Biochemist: A tryptophan, just after a phenylalanine in the chain, is the most distinctive residue at this site on a TF-B3 domain-containing protein from Citrus.

The target sequence is: MPERFKNKIEEMGGSKVVRVIQKQLFWCDTTNQNNRLSIPFKQIENNFLEPEEKQWVVDREKPMENVKLIEPCLNKVTEVTLKKWKMSSTTLNLITTWHKEVLCNAANQLQIGSTVQLYAFRLAHNNNELCFALVNLDLVN

The starting design, a 63-residue minibinder, is: NEEEEEIEKAIKFLFAALKFLYILYKAYKKNVSKSSKNYSRTLKAFQRMMSALEDMIEELFAQ

Co-folded model of the target and the binder:
Amino acid sequence: MPERFKNKIEEMGGSKVVRVIQKQLFWCDTTNQNNRLSIPFKQIENNFLEPEEKQWVVDREKPMENVKLIEPCLNKVTEVTLKKWKMSSTTLNLITTWHKEVLCNAANQLQIGSTVQLYAFRLAHNNNELCFALVNLDLVN
Amino acid sequence: NEEEEEIEKAIKFLFAALKFLYILYKAYKKNVSKSSKNYSRTLKAFQRMMSALEDMIEELFAQ
């Protein structure tokens, strides 16, 4: 994780940082109609959900709304929705605001084939709130 | 191991193919009139091909 992201997370009071996934963006991650970043279950590197959250999102297939995400540019924190989809394979997905607020934000420099890392962390002062940070390894400063 | 290395090479190849197919898709959209007889059908064919490549990549990650 880049030092800039560690500093931003610390500024927010964040802790318990884990890497969820490293992936290259698909075309389907970039379309307005899909409006989602896919996180295939088989590619998840670390468990990032507490038992109650796993029951809500994974077992009951309910959305976890208003989850903070630090964008690749660091200058923006948006809110995304985390939801499970069960298609030909099972995925967790960042939806609702993904395309408009994250993908289309030119400062993030996201495109097909961009290598991204998704991190999860907790805000202990706010009831251990789940948050994300999205790193674009291909981002040019 | 050798099998994992071959899978990684296959994933790289499929991603290169996906990027190339996307370039062709964009070129089609830029150069072909939306009023063309098969415009919508051809766009859908491009989208299906890109989705199929992405499915193949995900299948290889499941190995």
């Amino acid at each position: 994780m880049p030092e800039r992201f560690k500093n931003k997370i610390e500024e927010m009071g964040g802790s318990k940082v884990v890497r969820v996934i490293q992936k290259q963006l698909f075309w389907c991650d970039t379309t307005n109609q899909n409006n989602r970043l896919s996180i295939p279950f088989k590619q998840i590197e670390n468990n990032f959900l507490e038992p109650e959250e796993k029951q809500w999102v994974v077992d009951r297939e309910k959305p976890m709304e208003n989850v903070k995400l630090i964008e690749p540019c660091l200058n923006k924190v948006t809110e995304v929705t985390l939801k499970k989809w069960k298609m030909s394979s099972t995925t967790l997905n960042l939806i609702t605001t993904w395309h408009k607020e994250v993908l289309c934000n030119a400062a993030n420099q996201l495109q097909i084939g961009s290598t991204v890392q998704l991190y999860a962390f907790r805000l202990a002062h706010n009831n251990n709130e789940l948050c994300f940070a999205l790193v674009n390894l291909d981002l040019v400063n | 191991n050798e099998e994992e290395e071959e899978i990684e090479k296959a994933i790289k190849f499929l991603f290169a193919a996906l990027k190339f197919l996307y370039i062709l898709y964009k070129a089609y959209k830029k150069n072909v009139s939306k009023s063309s007889k098969n415009y919508s059908r051809t766009l859908k064919a491009f989208q299906r091909m890109m989705s199929a490549l992405e499915d193949m990549i995900e299948e290889l990650f499941a190995q």

Structural biologist: All the structures and binding effects here are predicted by a model, and experiments might show something different. Each mutant is compared with the parent, meaning the best design so far. Initially that is the starting design, which has no reliable placement on the target.

Biochemist: What does asparagine in place of Glu54 do, in the binder's second helix?

Structural biologist: Predicted binding is reduced. The side chain becomes shorter and loses its negative charge, but neither version docks convincingly, so contacts cannot explain the loss.

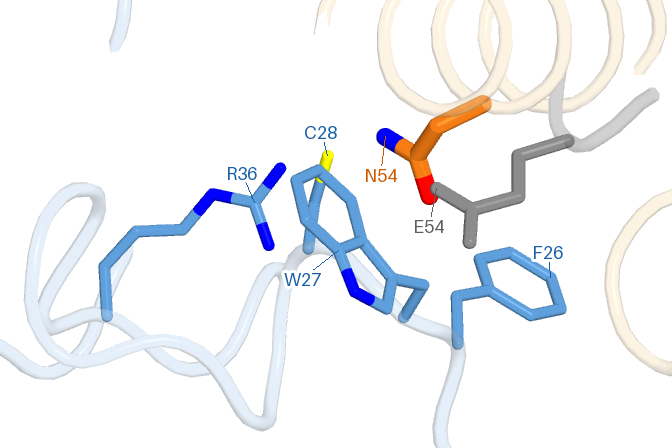
Asparagine (orange) in place of binder Glu54 (gray), with target Phe26, Trp27, Cys28 and Arg36 in blue. Dashes in these pictures mark polar contacts in a single prediction; the text goes by what most predictions agree on, which may be fewer bonds.

Biochemist: And arginine in place of Glu54?

Structural biologist: That is also predicted to weaken binding. It reverses the charge and lengthens the side chain, and the binder's position remains uncertain.

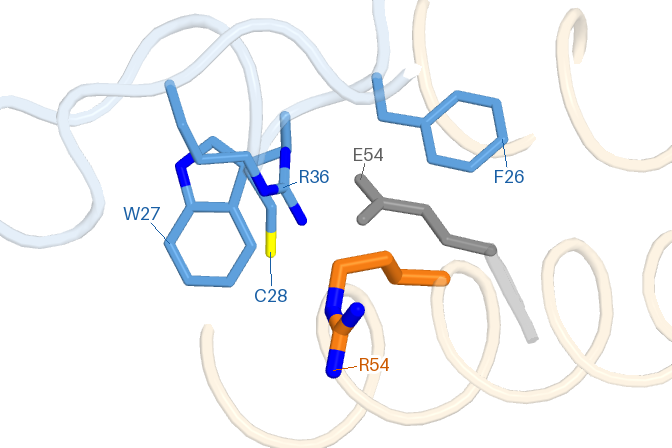
Arginine in place of binder Glu54, with target Phe26, Trp27, Cys28 and Arg36.

Biochemist: What about tyrosine in place of Gln47, with tryptophan in place of Glu58?

Structural biologist: The pair is computed to be unfavorable. Two polar residues on the second helix become aromatic. Large rings can bury a lot of surface, but no dependable interface emerges here.

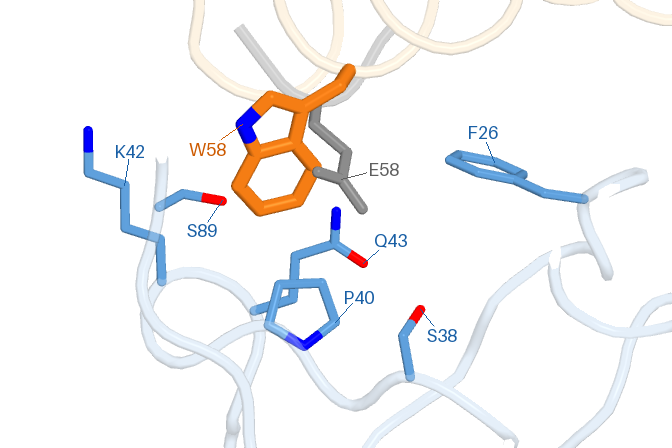
Tryptophan in place of binder Glu58, with target Phe26, Pro40, Lys42 and Gln43.

Biochemist: Suppose the second helix has arginine in place of Met50, tyrosine in place of Glu54 and isoleucine in place of Glu58.

Structural biologist: That mutant is predicted to be deleterious. It removes two negative charges and turns a hydrophobic residue into a positive one. With no trustworthy complex, I cannot tell which change matters.

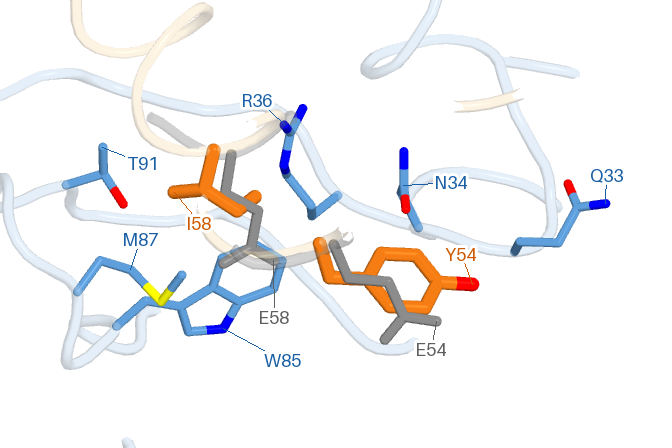
Tyrosine and isoleucine in place of binder Glu54 and Glu58, with the parent overlaid on the mutant's pose and target Asn34, Arg36, Trp85 and Met87 shown.

Biochemist: How does lysine in place of Ile57 fare?

Structural biologist: It is predicted to diminish binding. A branched hydrocarbon on the second helix gives way to a flexible, charged side chain, and the docking stays unresolved.

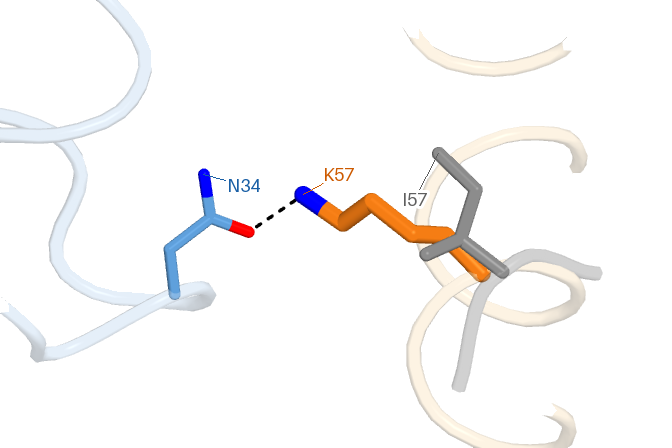
Lysine in place of binder Ile57, with the parent overlaid on the mutant's pose and target Asn34 shown.

Biochemist: And glutamine in place of Tyr25, together with threonine in place of Ala62?

Structural biologist: Predicted binding is reduced here too. The first helix loses an aromatic ring and the end of the second gains a branched, polar residue. The geometry is too uncertain to supply a reason.

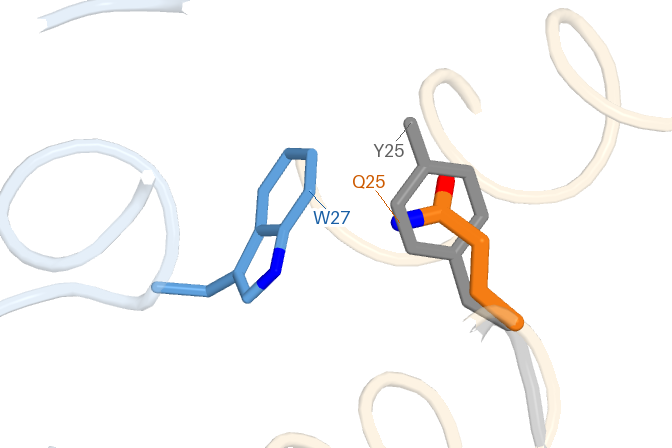
Glutamine in place of binder Tyr25, with the parent overlaid on the mutant's pose and target Trp27 shown.

Biochemist: On the first helix, what comes of methionine in place of Phe15 and tyrosine in place of Lys19?

Structural biologist: They are computed to be unfavorable together. In effect, an aromatic ring moves one turn along the helix and a positive charge disappears. There is still no settled interface, and the starting design remains the parent.

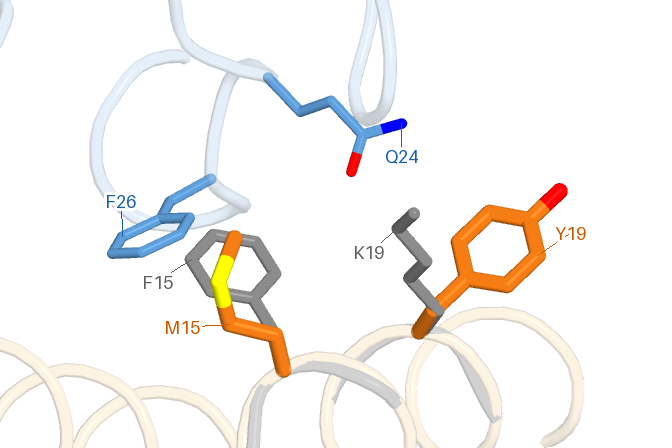
Methionine and tyrosine in place of binder Phe15 and Lys19, with the parent overlaid on the mutant's pose and target Gln24 and Phe26 shown.

Biochemist: What about glutamate in place of Gln47?

Structural biologist: Predicted binding is greatly improved, and this mutant becomes the parent. The binder now takes a defined position, with Glu47 on its second helix resting against target Trp27. Glutamine and glutamate are nearly the same size, so the negative charge presumably matters, perhaps by complementing basic residues on the target. The tryptophan contact alone does not explain so large a gain.

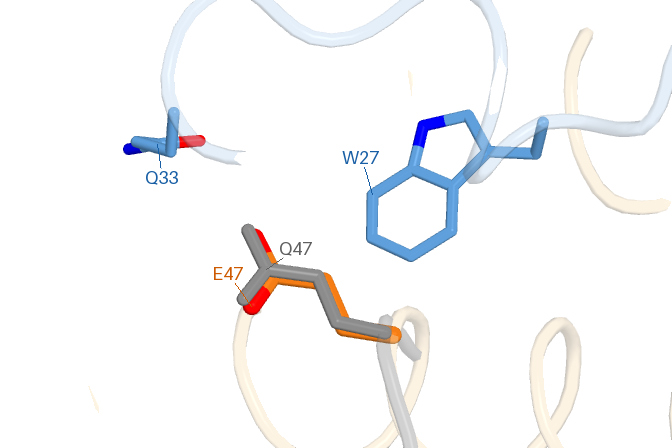
Glutamate in place of binder Gln47, with target Trp27 and Gln33.

Biochemist: From there, what happens with aspartate in place of Glu47, isoleucine in place of Glu54 and arginine in place of Glu58?

Structural biologist: The combination is predicted to weaken binding sharply. In the parent, Glu47 meets target Trp27 and Glu58 lies against target Phe26. Between them, Glu54 fits against target Phe26, Trp27 and Cys28, hydrogen bonding to the backbone of the latter two. Isoleucine's side chain cannot make such bonds, which may be why the mutant loses its defined position, although all three substitutions could contribute.

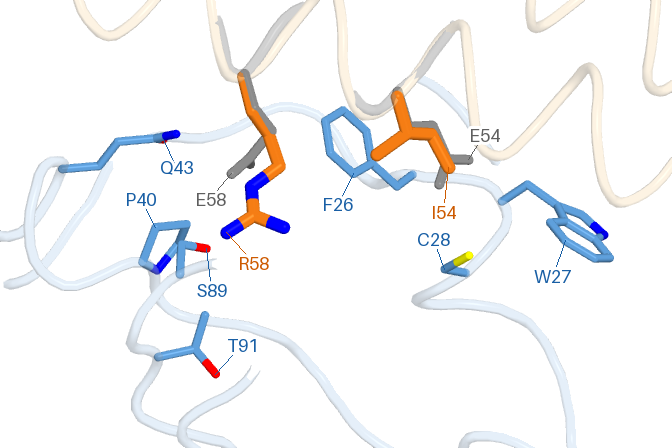
Isoleucine and arginine in place of binder Glu54 and Glu58, overlaid on the parent's pose, with target Phe26, Trp27, Cys28 and Gln43.

Biochemist: How about threonine in place of Leu21 and leucine in place of Phe61?

Structural biologist: These are predicted to boost binding substantially, and both are carried forward. Position 21, in the first helix, makes no persistent contact with the target as either residue. Near the end of the second helix, Phe61 leans on target Gln43, whereas the smaller leucine only grazes it. Those contacts do not account for the gain. The helices might sit together differently, but that is conjecture, and neither substitution can take the credit alone.

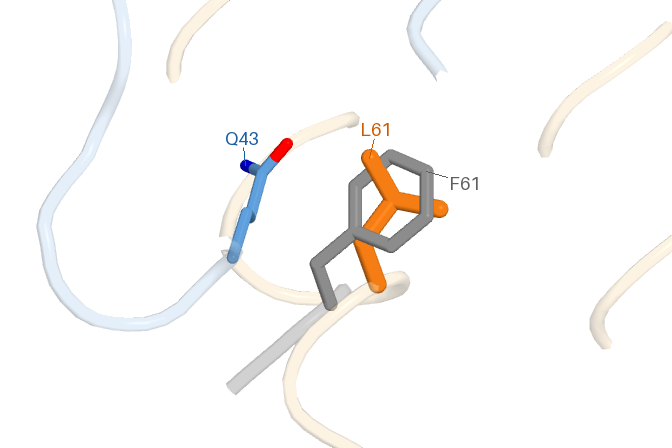
Leucine in place of binder Phe61, with target Gln43.

Biochemist: Take lysine in place of Phe15, tyrosine in place of Lys19 and glutamine in place of Glu47. What then?

Structural biologist: That set is predicted to be strongly deleterious. The parent's Phe15 nestles among target Gln24, Phe26 and Gly113, its Lys19 lies along target Ile112, and its Glu47 touches target Trp27. The mutant has no reliable placement. Undoing the earlier substitution at 47 probably contributes, and putting a charge where the phenyl ring sits may add to the cost.

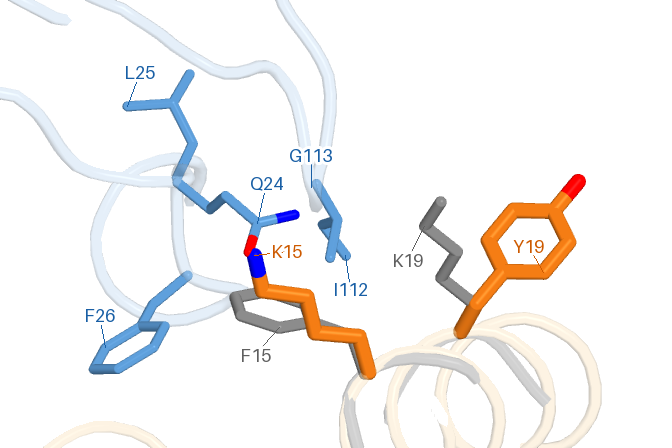
Lysine and tyrosine in place of binder Phe15 and Lys19, overlaid on the parent's pose, with target Gln24, Phe26, Ile112 and Gly113.

Biochemist: And glutamate in place of Leu18, with alanine in place of Ser51?

Structural biologist: Predicted binding is much reduced. Leu18, on the first helix, sits against target Ile112, while the glutamate instead hydrogen bonds to the backbone of target Trp27. On the second helix, Ser51 brushes target Trp27 and Cys28, but alanine keeps no steady contact. Binder Phe15 also loses touch with target Gly113. My inference is that the new hydrogen bond does not repay the lost packing and the cost of stripping water from a carboxylate.

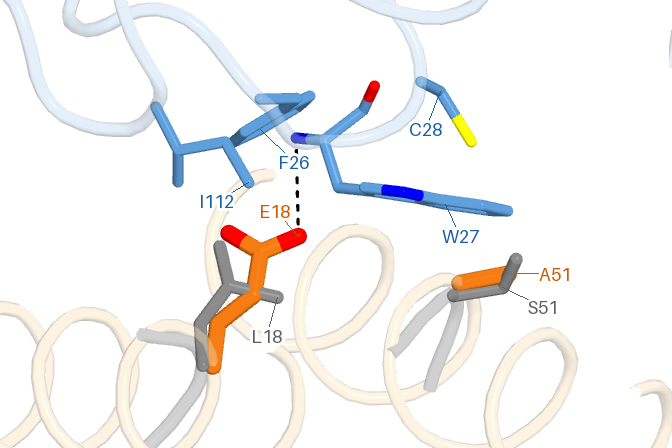
Glutamate and alanine in place of binder Leu18 and Ser51, with target Phe26, Trp27, Cys28 and Ile112.

Biochemist: What is the effect of histidine in place of Tyr22, threonine in place of Ser51 and serine in place of Ala62?

Structural biologist: Together they are predicted to strengthen binding, making this the new parent. His22, on the first helix, keeps the tyrosine's contacts with target Trp27 and Ile112 using a smaller ring. Thr51 settles against Trp27, which serine only skims, plausibly because of its extra methyl group. Ser62 makes a glancing contact with target Lys42, where alanine has nothing lasting. The individual contributions cannot be separated.

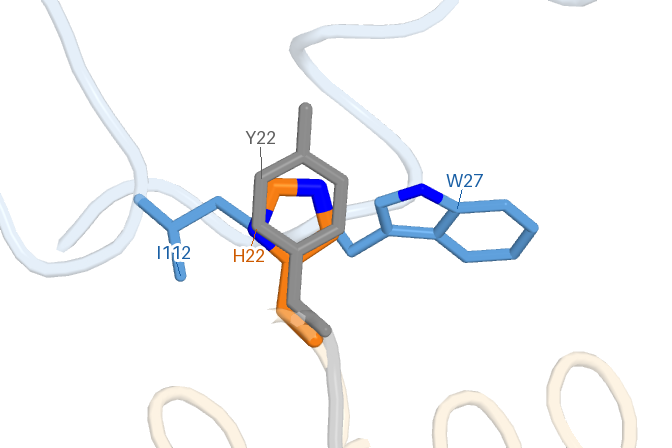
Histidine in place of binder Tyr22, with target Trp27 and Ile112.

Biochemist: What about methionine in place of Phe15 and tyrosine in place of Leu18?

Structural biologist: This pair is computed to be highly unfavorable. The parent uses Phe15 to cover target Gln24, Phe26 and Gly113, and Leu18 to meet target Ile112, but the mutant no longer docks convincingly. Both replacements offer plenty of nonpolar surface, which suggests that shape matters too: methionine is more flexible than phenylalanine, and tyrosine is bulkier than leucine.

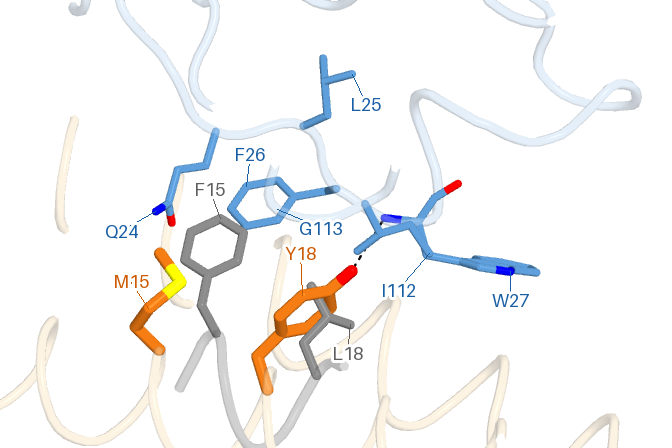
Methionine and tyrosine in place of binder Phe15 and Leu18, with target Gln24, Phe26, Trp27 and Ile112.

Biochemist: And tyrosine in place of Glu54, by itself?

Structural biologist: It is predicted to diminish binding severely. This one change leaves the binder without a well-defined position. Target Trp27 and Cys28 begin a helix, where backbone NH groups typically lack partners, and the carboxylate of Glu54 probably caps them. A bulky, neutral phenol would be a poor stand-in.

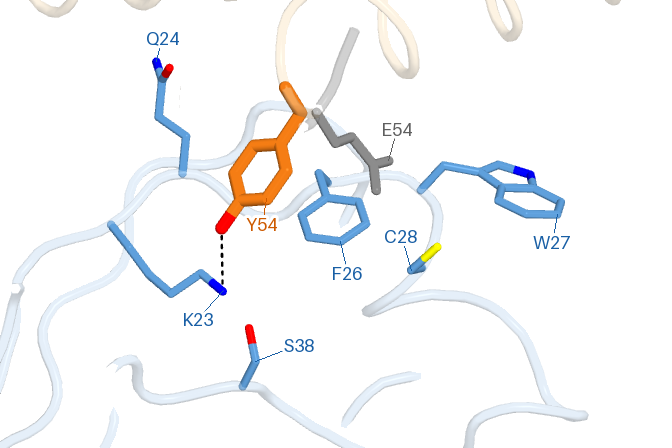
Tyrosine in place of binder Glu54, with target Gln24, Phe26, Trp27 and Cys28.

Biochemist: How does the binder respond to aspartate in place of Lys19, tryptophan in place of Thr51 and tryptophan in place of Glu54?

Structural biologist: Predicted binding is greatly reduced. The substitutions alter the residues that touch target Ile112, pack against Trp27 and hydrogen bond to the target backbone, and no credible complex remains. Two indoles a turn apart may crowd the site, though losing Glu54 could be enough.

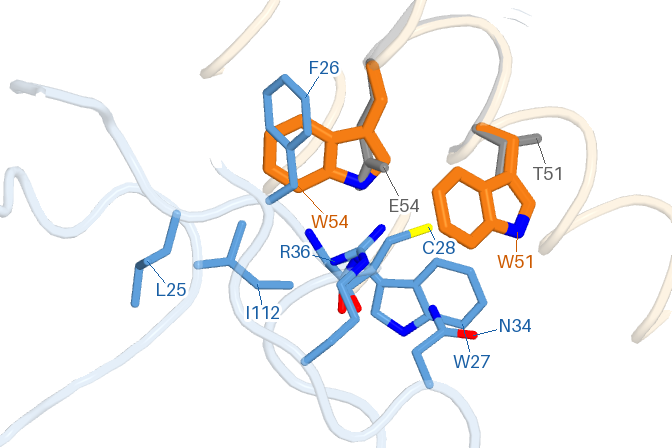
Tryptophans in place of binder Thr51 and Glu54, overlaid on the parent's pose, with target Phe26, Trp27, Cys28 and Ile112.

Biochemist: What does tyrosine in place of Phe15 do?

Structural biologist: It is predicted to be markedly deleterious. The ring still lies against target Gln24 and Phe26, and the tyrosine gains a hydrogen bond to the Gln24 backbone, but the contact with target Gly113 is gone. The added hydroxyl may shift the ring out of a close fit. As with Glu18, an extra hydrogen bond is no guarantee of better predicted binding.

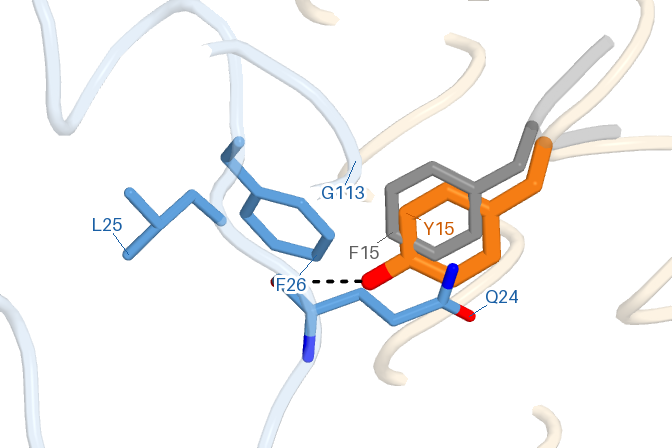
Tyrosine in place of binder Phe15, with target Gln24, Leu25, Phe26 and Gly113.

Biochemist: And lysine in place of Glu54?

Structural biologist: That is computed to be very unfavorable, and the binder's placement becomes uncertain. Lysine's ammonium group cannot accept hydrogen bonds from the backbone of target Trp27 and Cys28, and a positive charge is generally ill suited to the start of a helix. That fits the capping interpretation.

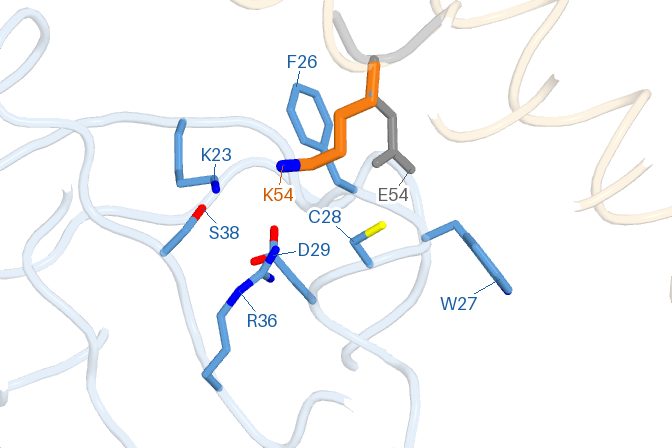
Lysine in place of binder Glu54, overlaid on the parent's pose, with target Phe26, Trp27, Cys28 and Asp29.

Biochemist: Which design comes out best overall?

Structural biologist: The one carrying Thr21, His22, Glu47, Thr51, Leu61 and Ser62. Its predicted binding is greatly improved over the start, and its interface is modelled with confidence.

Its sequence is: NEEEEEIEKAIKFLFAALKFTHILYKAYKKNVSKSSKNYSRTLKAFERMMTALEDMIEELLSQ

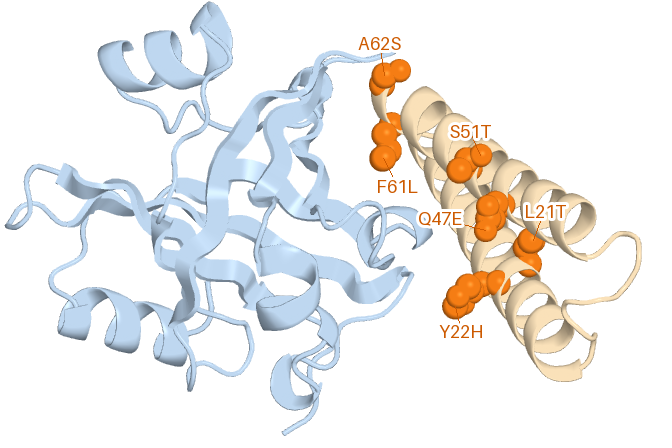
The whole final complex, with the target pale blue, the binder pale orange and the side chains that differ from the start as orange spheres.

Biochemist: So what does this target want from a binder?

Structural biologist: The predictions favor two helices that gather around target Trp27 and cover Phe26 and Ile112. Binder His22, Tyr25, Glu47, Met50 and Thr51 surround the tryptophan. Ile57 and Glu58 join Phe15 against the target phenylalanine, while Leu18, Lys19 and His22 meet the target isoleucine.

The clearest preferences come from single substitutions: glutamate over glutamine at 47, phenylalanine over tyrosine at 15, and glutamate at 54, which apparently has both the reach and the charge to engage the target backbone. Leucine at 18, histidine at 22 and threonine at 51 are supported only by combined changes, as are Thr21, Leu61 and Ser62, which touch the target little or not at all.

The predictions disfavor every replacement tried for Glu54, whether shorter, positive, aliphatic or aromatic. They also argue against trading the close nonpolar packing at 15 and 18 for a new hydrogen bond.